Target, a PaaI family thioesterase from Corynebacterium: MGIEVLEQSAGKVVARIPITGNRQFRGVLHGGAIIALGEAAGWGALIHASSFGMGAVGVDINATHHRTGLSGFATATATAIKLGRMLASYEVVVNDDGERLSTIRVTNAIIGMST

Starting nanobody, numbered sequentially along its chain: DVQLVESGGGLVQPGGSLRLSCAASGDLSNIVAMGWYRQAPGKQRELVATILSDGTTNYADSVKGRFTISRDNAKNTVYLQMNSLRPEDTAVYYCNANKLLPRPGLASYWGQGTLVTVSS

Co-folded model of the target and the binder:
């Protein structure tokens, strides 16, 4: 999938994937690409949880695909909606050259670390 | 992969100050958080302070206003300035670094610890 992280913080993660290598039949992003885009929010949640010694795990993802990407990169921007002690929620917008391809909502649970 | 070496511990009187250092080496890519934890005998390890890669800091309530975490990126070193020390601050202090994994999760790295004793 070739995920490249461009920016990462608790409040915002920017990552991209090449479109050409991640298509399914009918030109939609395949399930693995959706999971990879959800992981962008997961990195934000992990950074948030690290600030108080905790970890995070994804518990919900909801995606709506509006448009198929044609070439180049699909860029996911995960923006925090709420960063709490129990849950971290994000909106993830996937763009290709300013065209919105997908809108994703991700929720992570904040959990204890076992290491 | 990541090695952390603490220094600066010792014996100090109540009200005194110490500065702990944590030098990081190895593969430092994707470290998103570094911090200090402490463990007194018979107790669980507890968070003292963290600093994120963007400079955001967090402190345990018990040390706010007395301890300051900072970072020197050129030296890959994180510091804990401890002022107004109390006997209850006596513990082994551990440096921690968290690295994001390509899969979901964190890899945590720990130093061997440095002892701080606050006693008359």

Every structure and outcome here was computed by a prediction model, and none was measured in an assay.

## Trial 1: L100V

The L100V variant was predicted to bind worse than the starting design. In CDR3, L100 had rested against W43, L46 and I47, a hydrophobic patch on a target helix. Valine, one carbon shorter, reached only W43, and binder L106 also lost target M113. The lost coverage probably explained the drop, and leucine stayed.

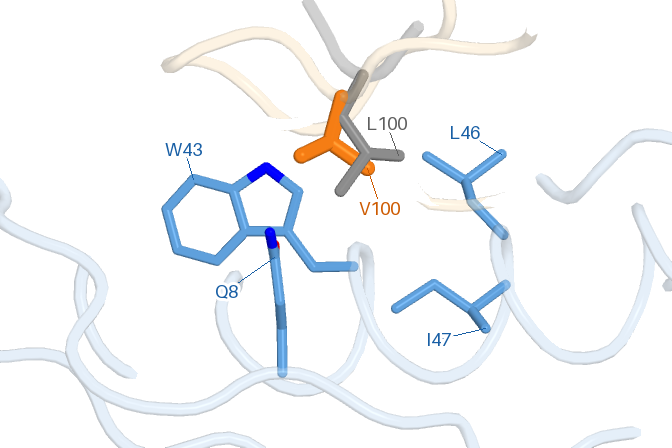
L100V, with the old side chain in gray, the new one in orange, and target Q8, W43, L46 and I47 in blue. These views use one predicted model apiece and draw its polar contacts as dashes; the discussion ignores those that don't recur across predictions.

## Trial 2: D54S

For D54S, the prediction was that binding went down. Neither aspartate nor serine made a stable target contact from this CDR2 position, so the contacts did not explain the loss. The starting design remained the current lead.

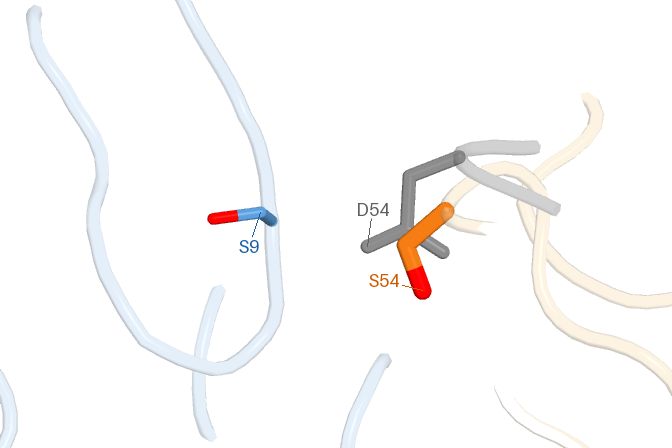
D54S, shown with target S9.

## Trial 3: L52F

With L52F, predicted affinity fell sharply. L52 in CDR2 had leaned on target S51, but with phenylalanine the model could not place the binder reliably. The rigid ring was perhaps too bulky for the space beside the helix, and it was not kept.

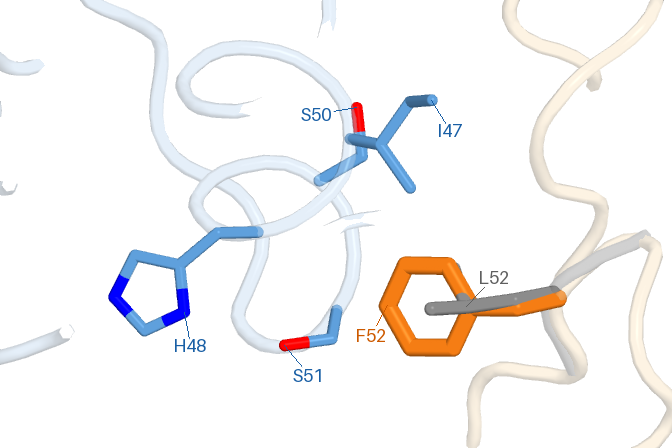
L52F laid onto the earlier design's pose, with target I47, H48, S50 and S51.

## Trial 4: T50G

The model said T50G weakened the interface. T50 in CDR2 had sat against target S51 and hydrogen-bonded to its backbone, whereas glycine only grazed it. Binder N58 gained contact with target F52 but lost its own bond to the S51 backbone, while binder N98 lost its bond to target S50 and binder L106 left target M113. Removing one side chain seemed to loosen a whole polar network, and threonine stayed.

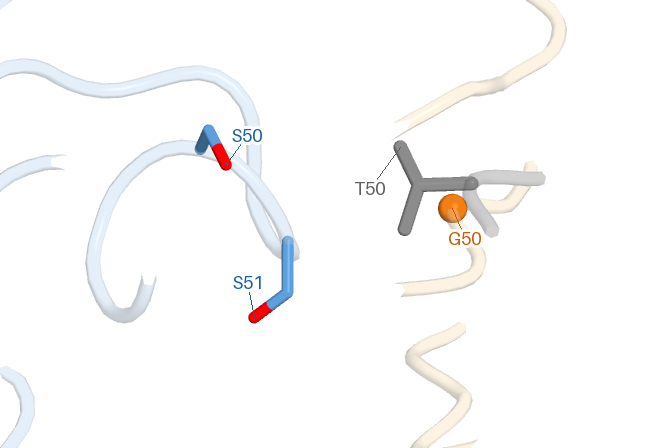
T50G beside target S50 and S51.

## Trial 5: L52W

For L52W, the model expected binding to fall steeply. Leucine's contact with target S51 again gave way to a complex with no dependable arrangement. Two aromatics behaving alike suggested a size limit here, and the current lead was unchanged.

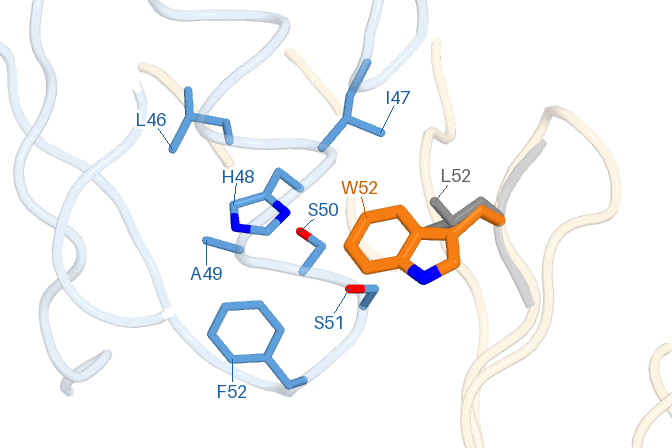
L52W laid onto the earlier design's pose, with target residues L46 through F52.

## Trial 6: L101Y

Once L101Y was made, the nanobody was predicted to bind more loosely. This CDR3 residue bonded to target W43 through its backbone, which tyrosine also did, and binder P102 added another backbone bond to W43. Nothing in those contacts accounted for the decline. Leucine was retained.

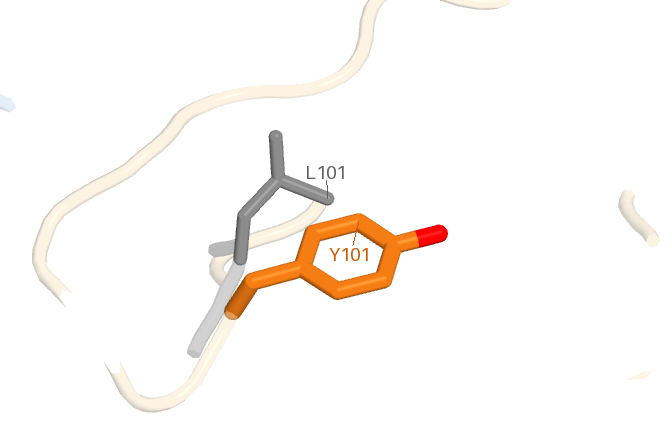
L101Y, with no target residue near enough to be drawn.

## Trial 7: L106M

The L106M variant bound better in the prediction. L106 in CDR3 had touched target L46 and M113, while methionine kept only M113, so added contact was not the explanation. Its flexible, unbranched chain may simply have fitted more comfortably. This variant became the current lead.

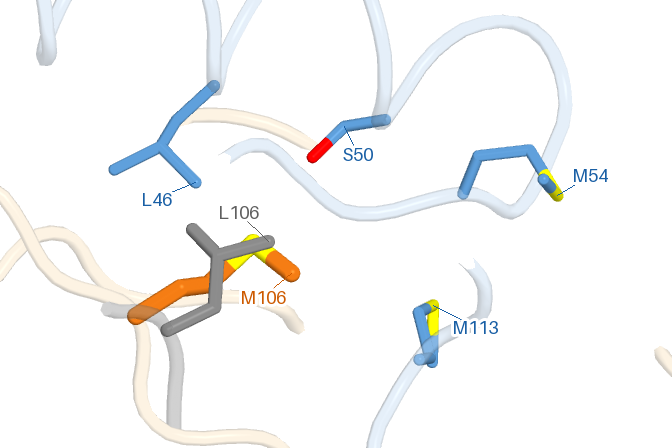
L106M among target L46, S50, M54 and M113.

## Trial 8: S108Y

For S108Y, computed binding went up. Serine, late in CDR3, had only brushed target M113. Tyrosine lay against both M113 and S114, while binder M106 gave up its M113 contact. The broad ring probably covered surface that serine could not reach, and the current lead now carried L106M+S108Y.

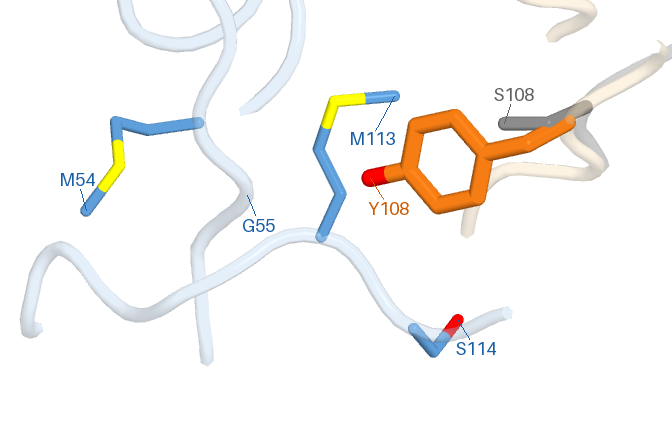
S108Y with target M54, G55, M113 and S114.

## Trial 9: P102G

With P102G, predicted affinity was essentially preserved. Proline and glycine both made only glancing contact with target W43, suggesting that neither the ring nor its stiffness mattered much at this point in CDR3. The change was not carried forward.

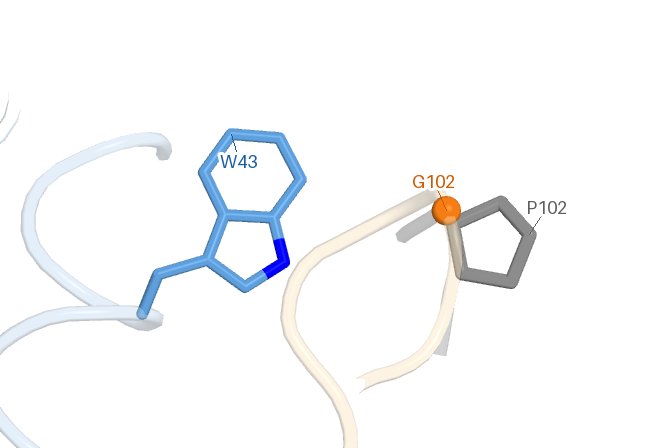
P102G near target W43.

## Trial 10: M106F

The model said M106F left the interface about as strong. In the current lead M106 touched target L46, whereas phenylalanine reached G42, L46, A56 and V57, and the binder shifted. In CDR1, N30 gained target W43 and V32 gained W43 and L46. However, binder T50 and N58 lost their bonds to the target S51 backbone, and binder L100 left L46. Gains and losses apparently cancelled, and methionine stayed.

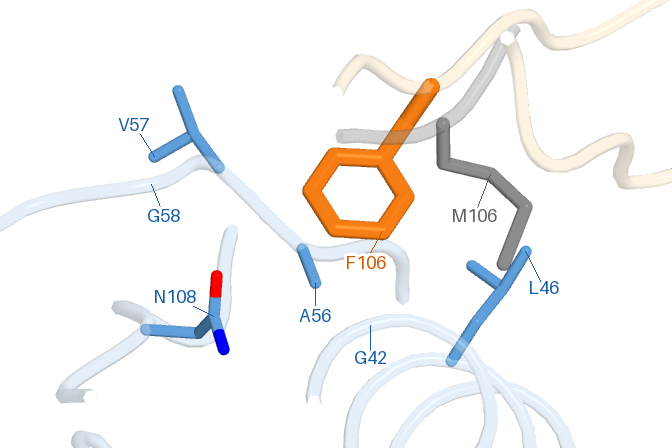
M106F, with the old binder laid onto the new pose, among target G42, L46, A56, V57, G58 and N108.

## Trial 11: N98D

For N98D, the model expected binding to fall. Asparagine and aspartate both hydrogen-bonded from CDR3 to target S50, so the contacts alone gave no reason. A charge may have been costly to shield from water where a neutral amide had served. The current lead stood.

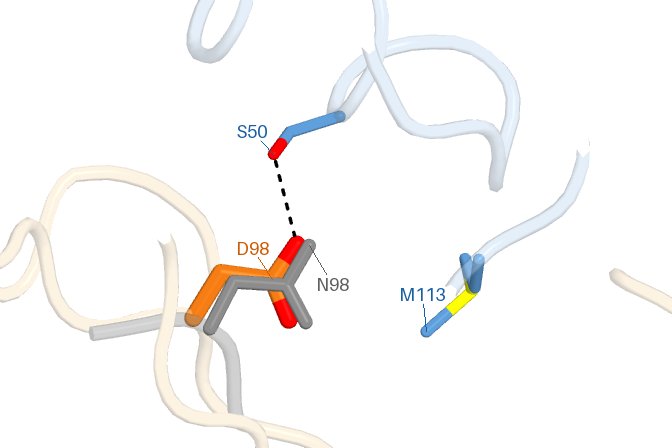
N98D with target S50 and M113.

## Trial 12: N98S

With N98S in place, modelled binding was looser. Serine lost the bond to target S50 and found no lasting substitute, probably because it was too short. Together with the aspartate result, this suggested a need for both reach and neutrality, and asparagine was kept.

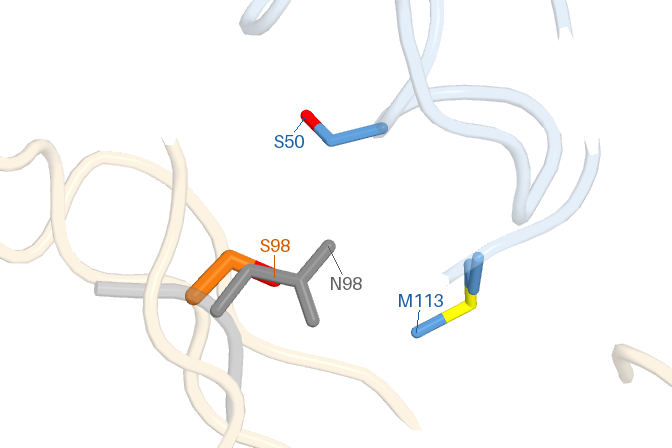
N98S with target S50 and M113.

## Trial 13: L52T

The L52T variant was predicted to bind better. The smaller threonine met target I47 where leucine had met S51, and the binder shifted. Binder N30 gained target W43, and binder V32 gained W43 and L46. In exchange, binder T50 and N58 lost their bonds to the S51 backbone, and binder L100 left L46.

M106F had produced the same exchange without benefit, so the shift alone did not explain the gain. Less bulk at position 52 may have let CDR2 settle more easily against the helix. The current lead became L52T+L106M+S108Y.

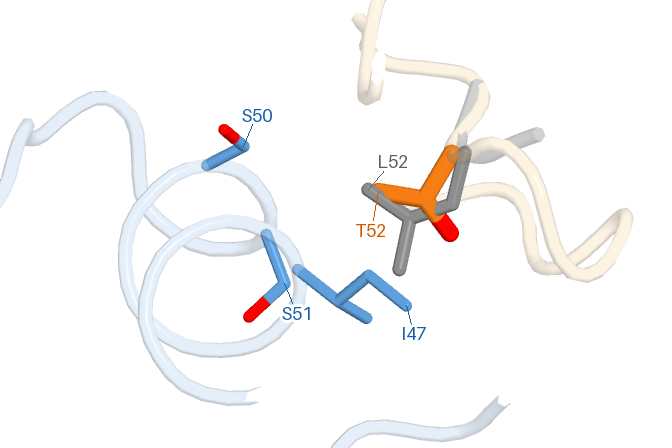
L52T, with the old binder laid onto the new pose, beside target I47, S50 and S51.

## Trial 14: Y108K

For Y108K, predicted binding was down by a wide margin. In the shifted pose, Y108 had lain against target G55 and M113 and hydrogen-bonded to the A56 backbone. Lysine kept only M113. The binder moved again, recovering the bonds to target S51 and the contact between its L100 and target L46, but losing the new CDR1 contacts. Tyrosine appeared to anchor the shifted pose, and it stayed.

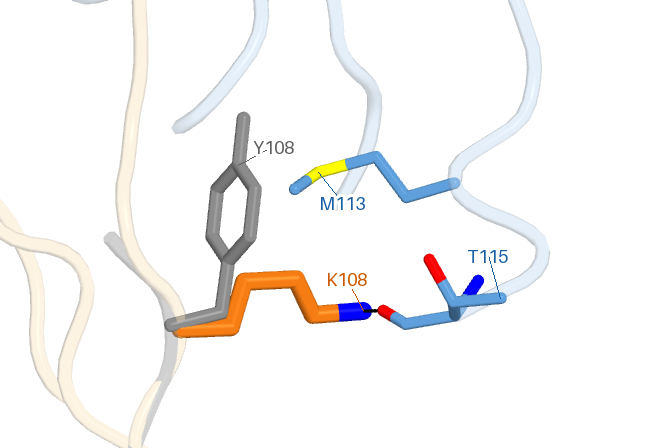
Y108K, with the old binder laid onto the new pose, near target M113 and T115.

## Trial 15: L101T

With L101T, computed affinity stayed about level. Both side chains only skimmed target E39, so leucine probably had little interface contact to lose. The current lead was unchanged.

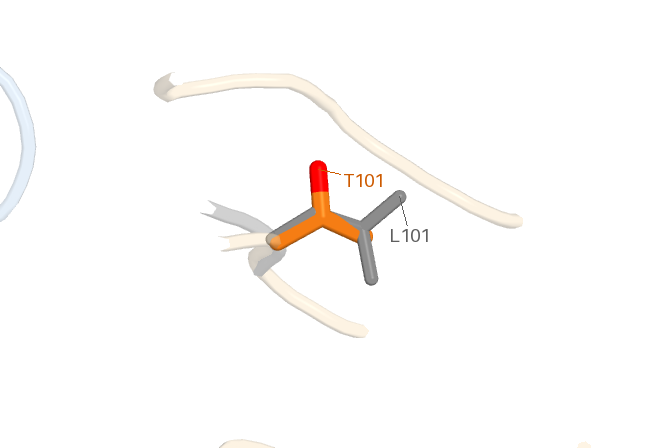
L101T, with no target residue near enough to be drawn.

## Trial 16: V32F

The model said V32F greatly weakened the interface. V32 in CDR1 had nestled against target W43, L46 and I47, and with phenylalanine no trustworthy placement emerged. Valine likely filled the available space already, leaving no room for a ring, and it was retained.

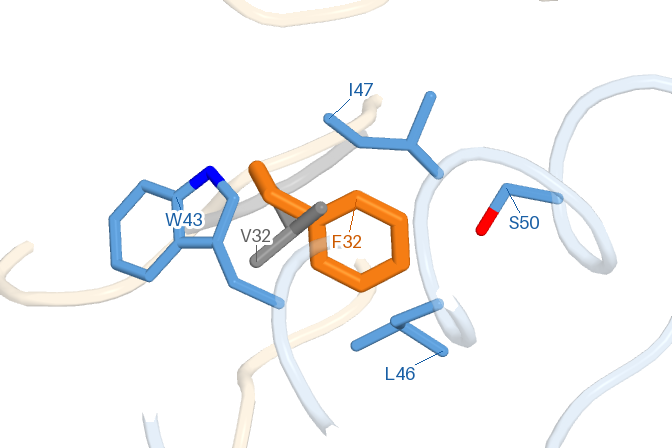
V32F laid onto the earlier design's pose, with target W43, L46, I47 and S50.

## Trial 17: D54T

For D54T, the model expected binding to fall a long way. By now D54 touched target Q8 and S9, and threonine kept only Q8. Binder T52 also lost target I47, binder S53 its hydrogen bond to target W43, and binder P104 its contact with target G38. Since serine had also done worse, even without a contact to lose, aspartate may have supported the shape of the CDR2 turn. It stayed.

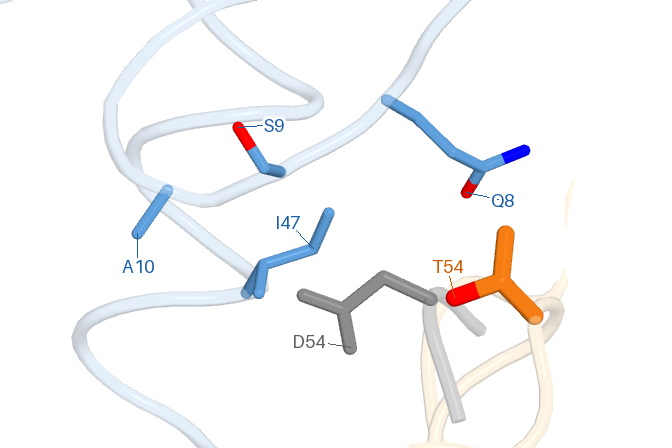
D54T with target Q8, S9, A10 and I47.

## Trial 18: Y108R

Once Y108R was made, the nanobody was predicted to bind far more loosely. Like lysine, arginine held target M113 but lost G55 and the bond to A56. The binder shifted, its T50 and T52 settling on target S51 while CDR1 let go of W43 and L46. A long, charged chain seemed a poor substitute for the ring and hydroxyl, and tyrosine was kept.

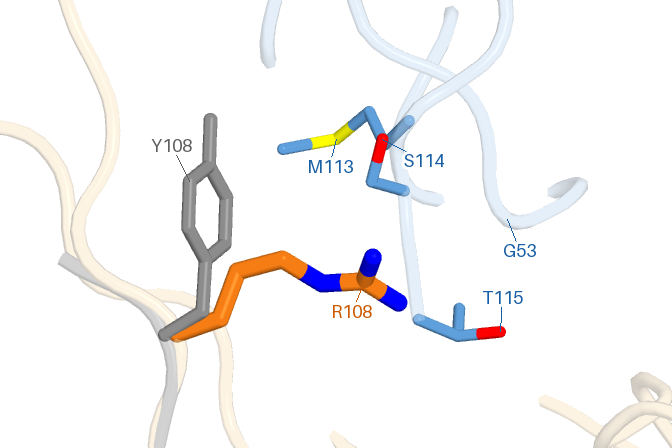
Y108R, with the old binder laid onto the new pose, among target G53, M113, S114 and T115.

## Trial 19: L100I

The L100I variant was predicted to bind about as well as the current lead. Leucine had covered target E39, G42 and W43, while isoleucine covered W43 and L46. Binder S53 lost its bond to W43, and binder D54 and P104 lost target Q8 and G38, respectively. The hydrophobic contact with L46 may have offset those losses, but the change was not carried forward.

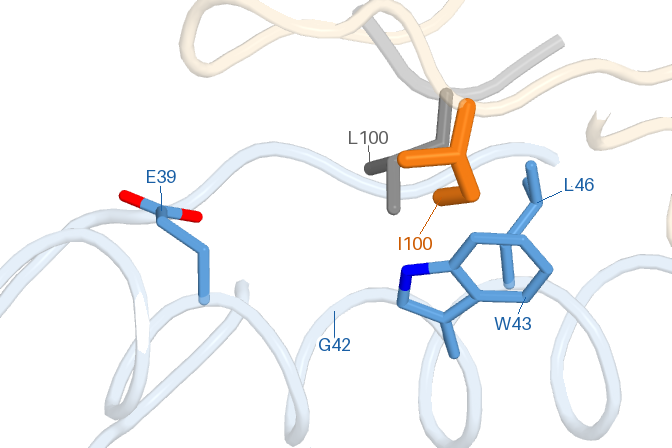
L100I against target E39, G42, W43 and L46.

## The final design

The best design carried L52T+L106M+S108Y and was predicted to bind far better than the start, with a confidently modelled interface.

Its sequence: DVQLVESGGGLVQPGGSLRLSCAASGDLSNIVAMGWYRQAPGKQRELVATITSDGTTNYADSVKGRFTISRDNAKNTVYLQMNSLRPEDTAVYYCNANKLLPRPGMAYYWGQGTLVTVSS

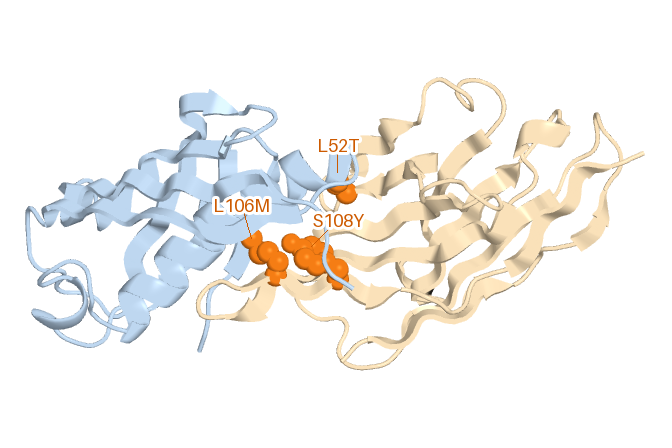
The whole final complex, with the target in pale blue, the binder in pale orange and the side chains that differ from the start as orange spheres.

## What this target wants

The predictions favored aliphatic side chains against the target helix bearing W43, L46 and I47: a compact valine at binder position 32, leucine or isoleucine at 100, and methionine at 106, where phenylalanine did about as well. They also favored tyrosine at 108, lying on target G55 and M113 and bonding to the A56 backbone.

Among the binder's polar residues, they preferred a small threonine at 52 against target I47, aspartate at 54 beside target Q8 and S9, and neutral asparagine at 98 bonded to target S50.

They argued most strongly against aromatic bulk at binder positions 32 and 52, lysine or arginine at 108, and threonine at 54. Glycine at 50, serine at 54, aspartate or serine at 98, valine at 100 and tyrosine at 101 also lowered predicted binding, although these were tried only before the current lead shifted its pose.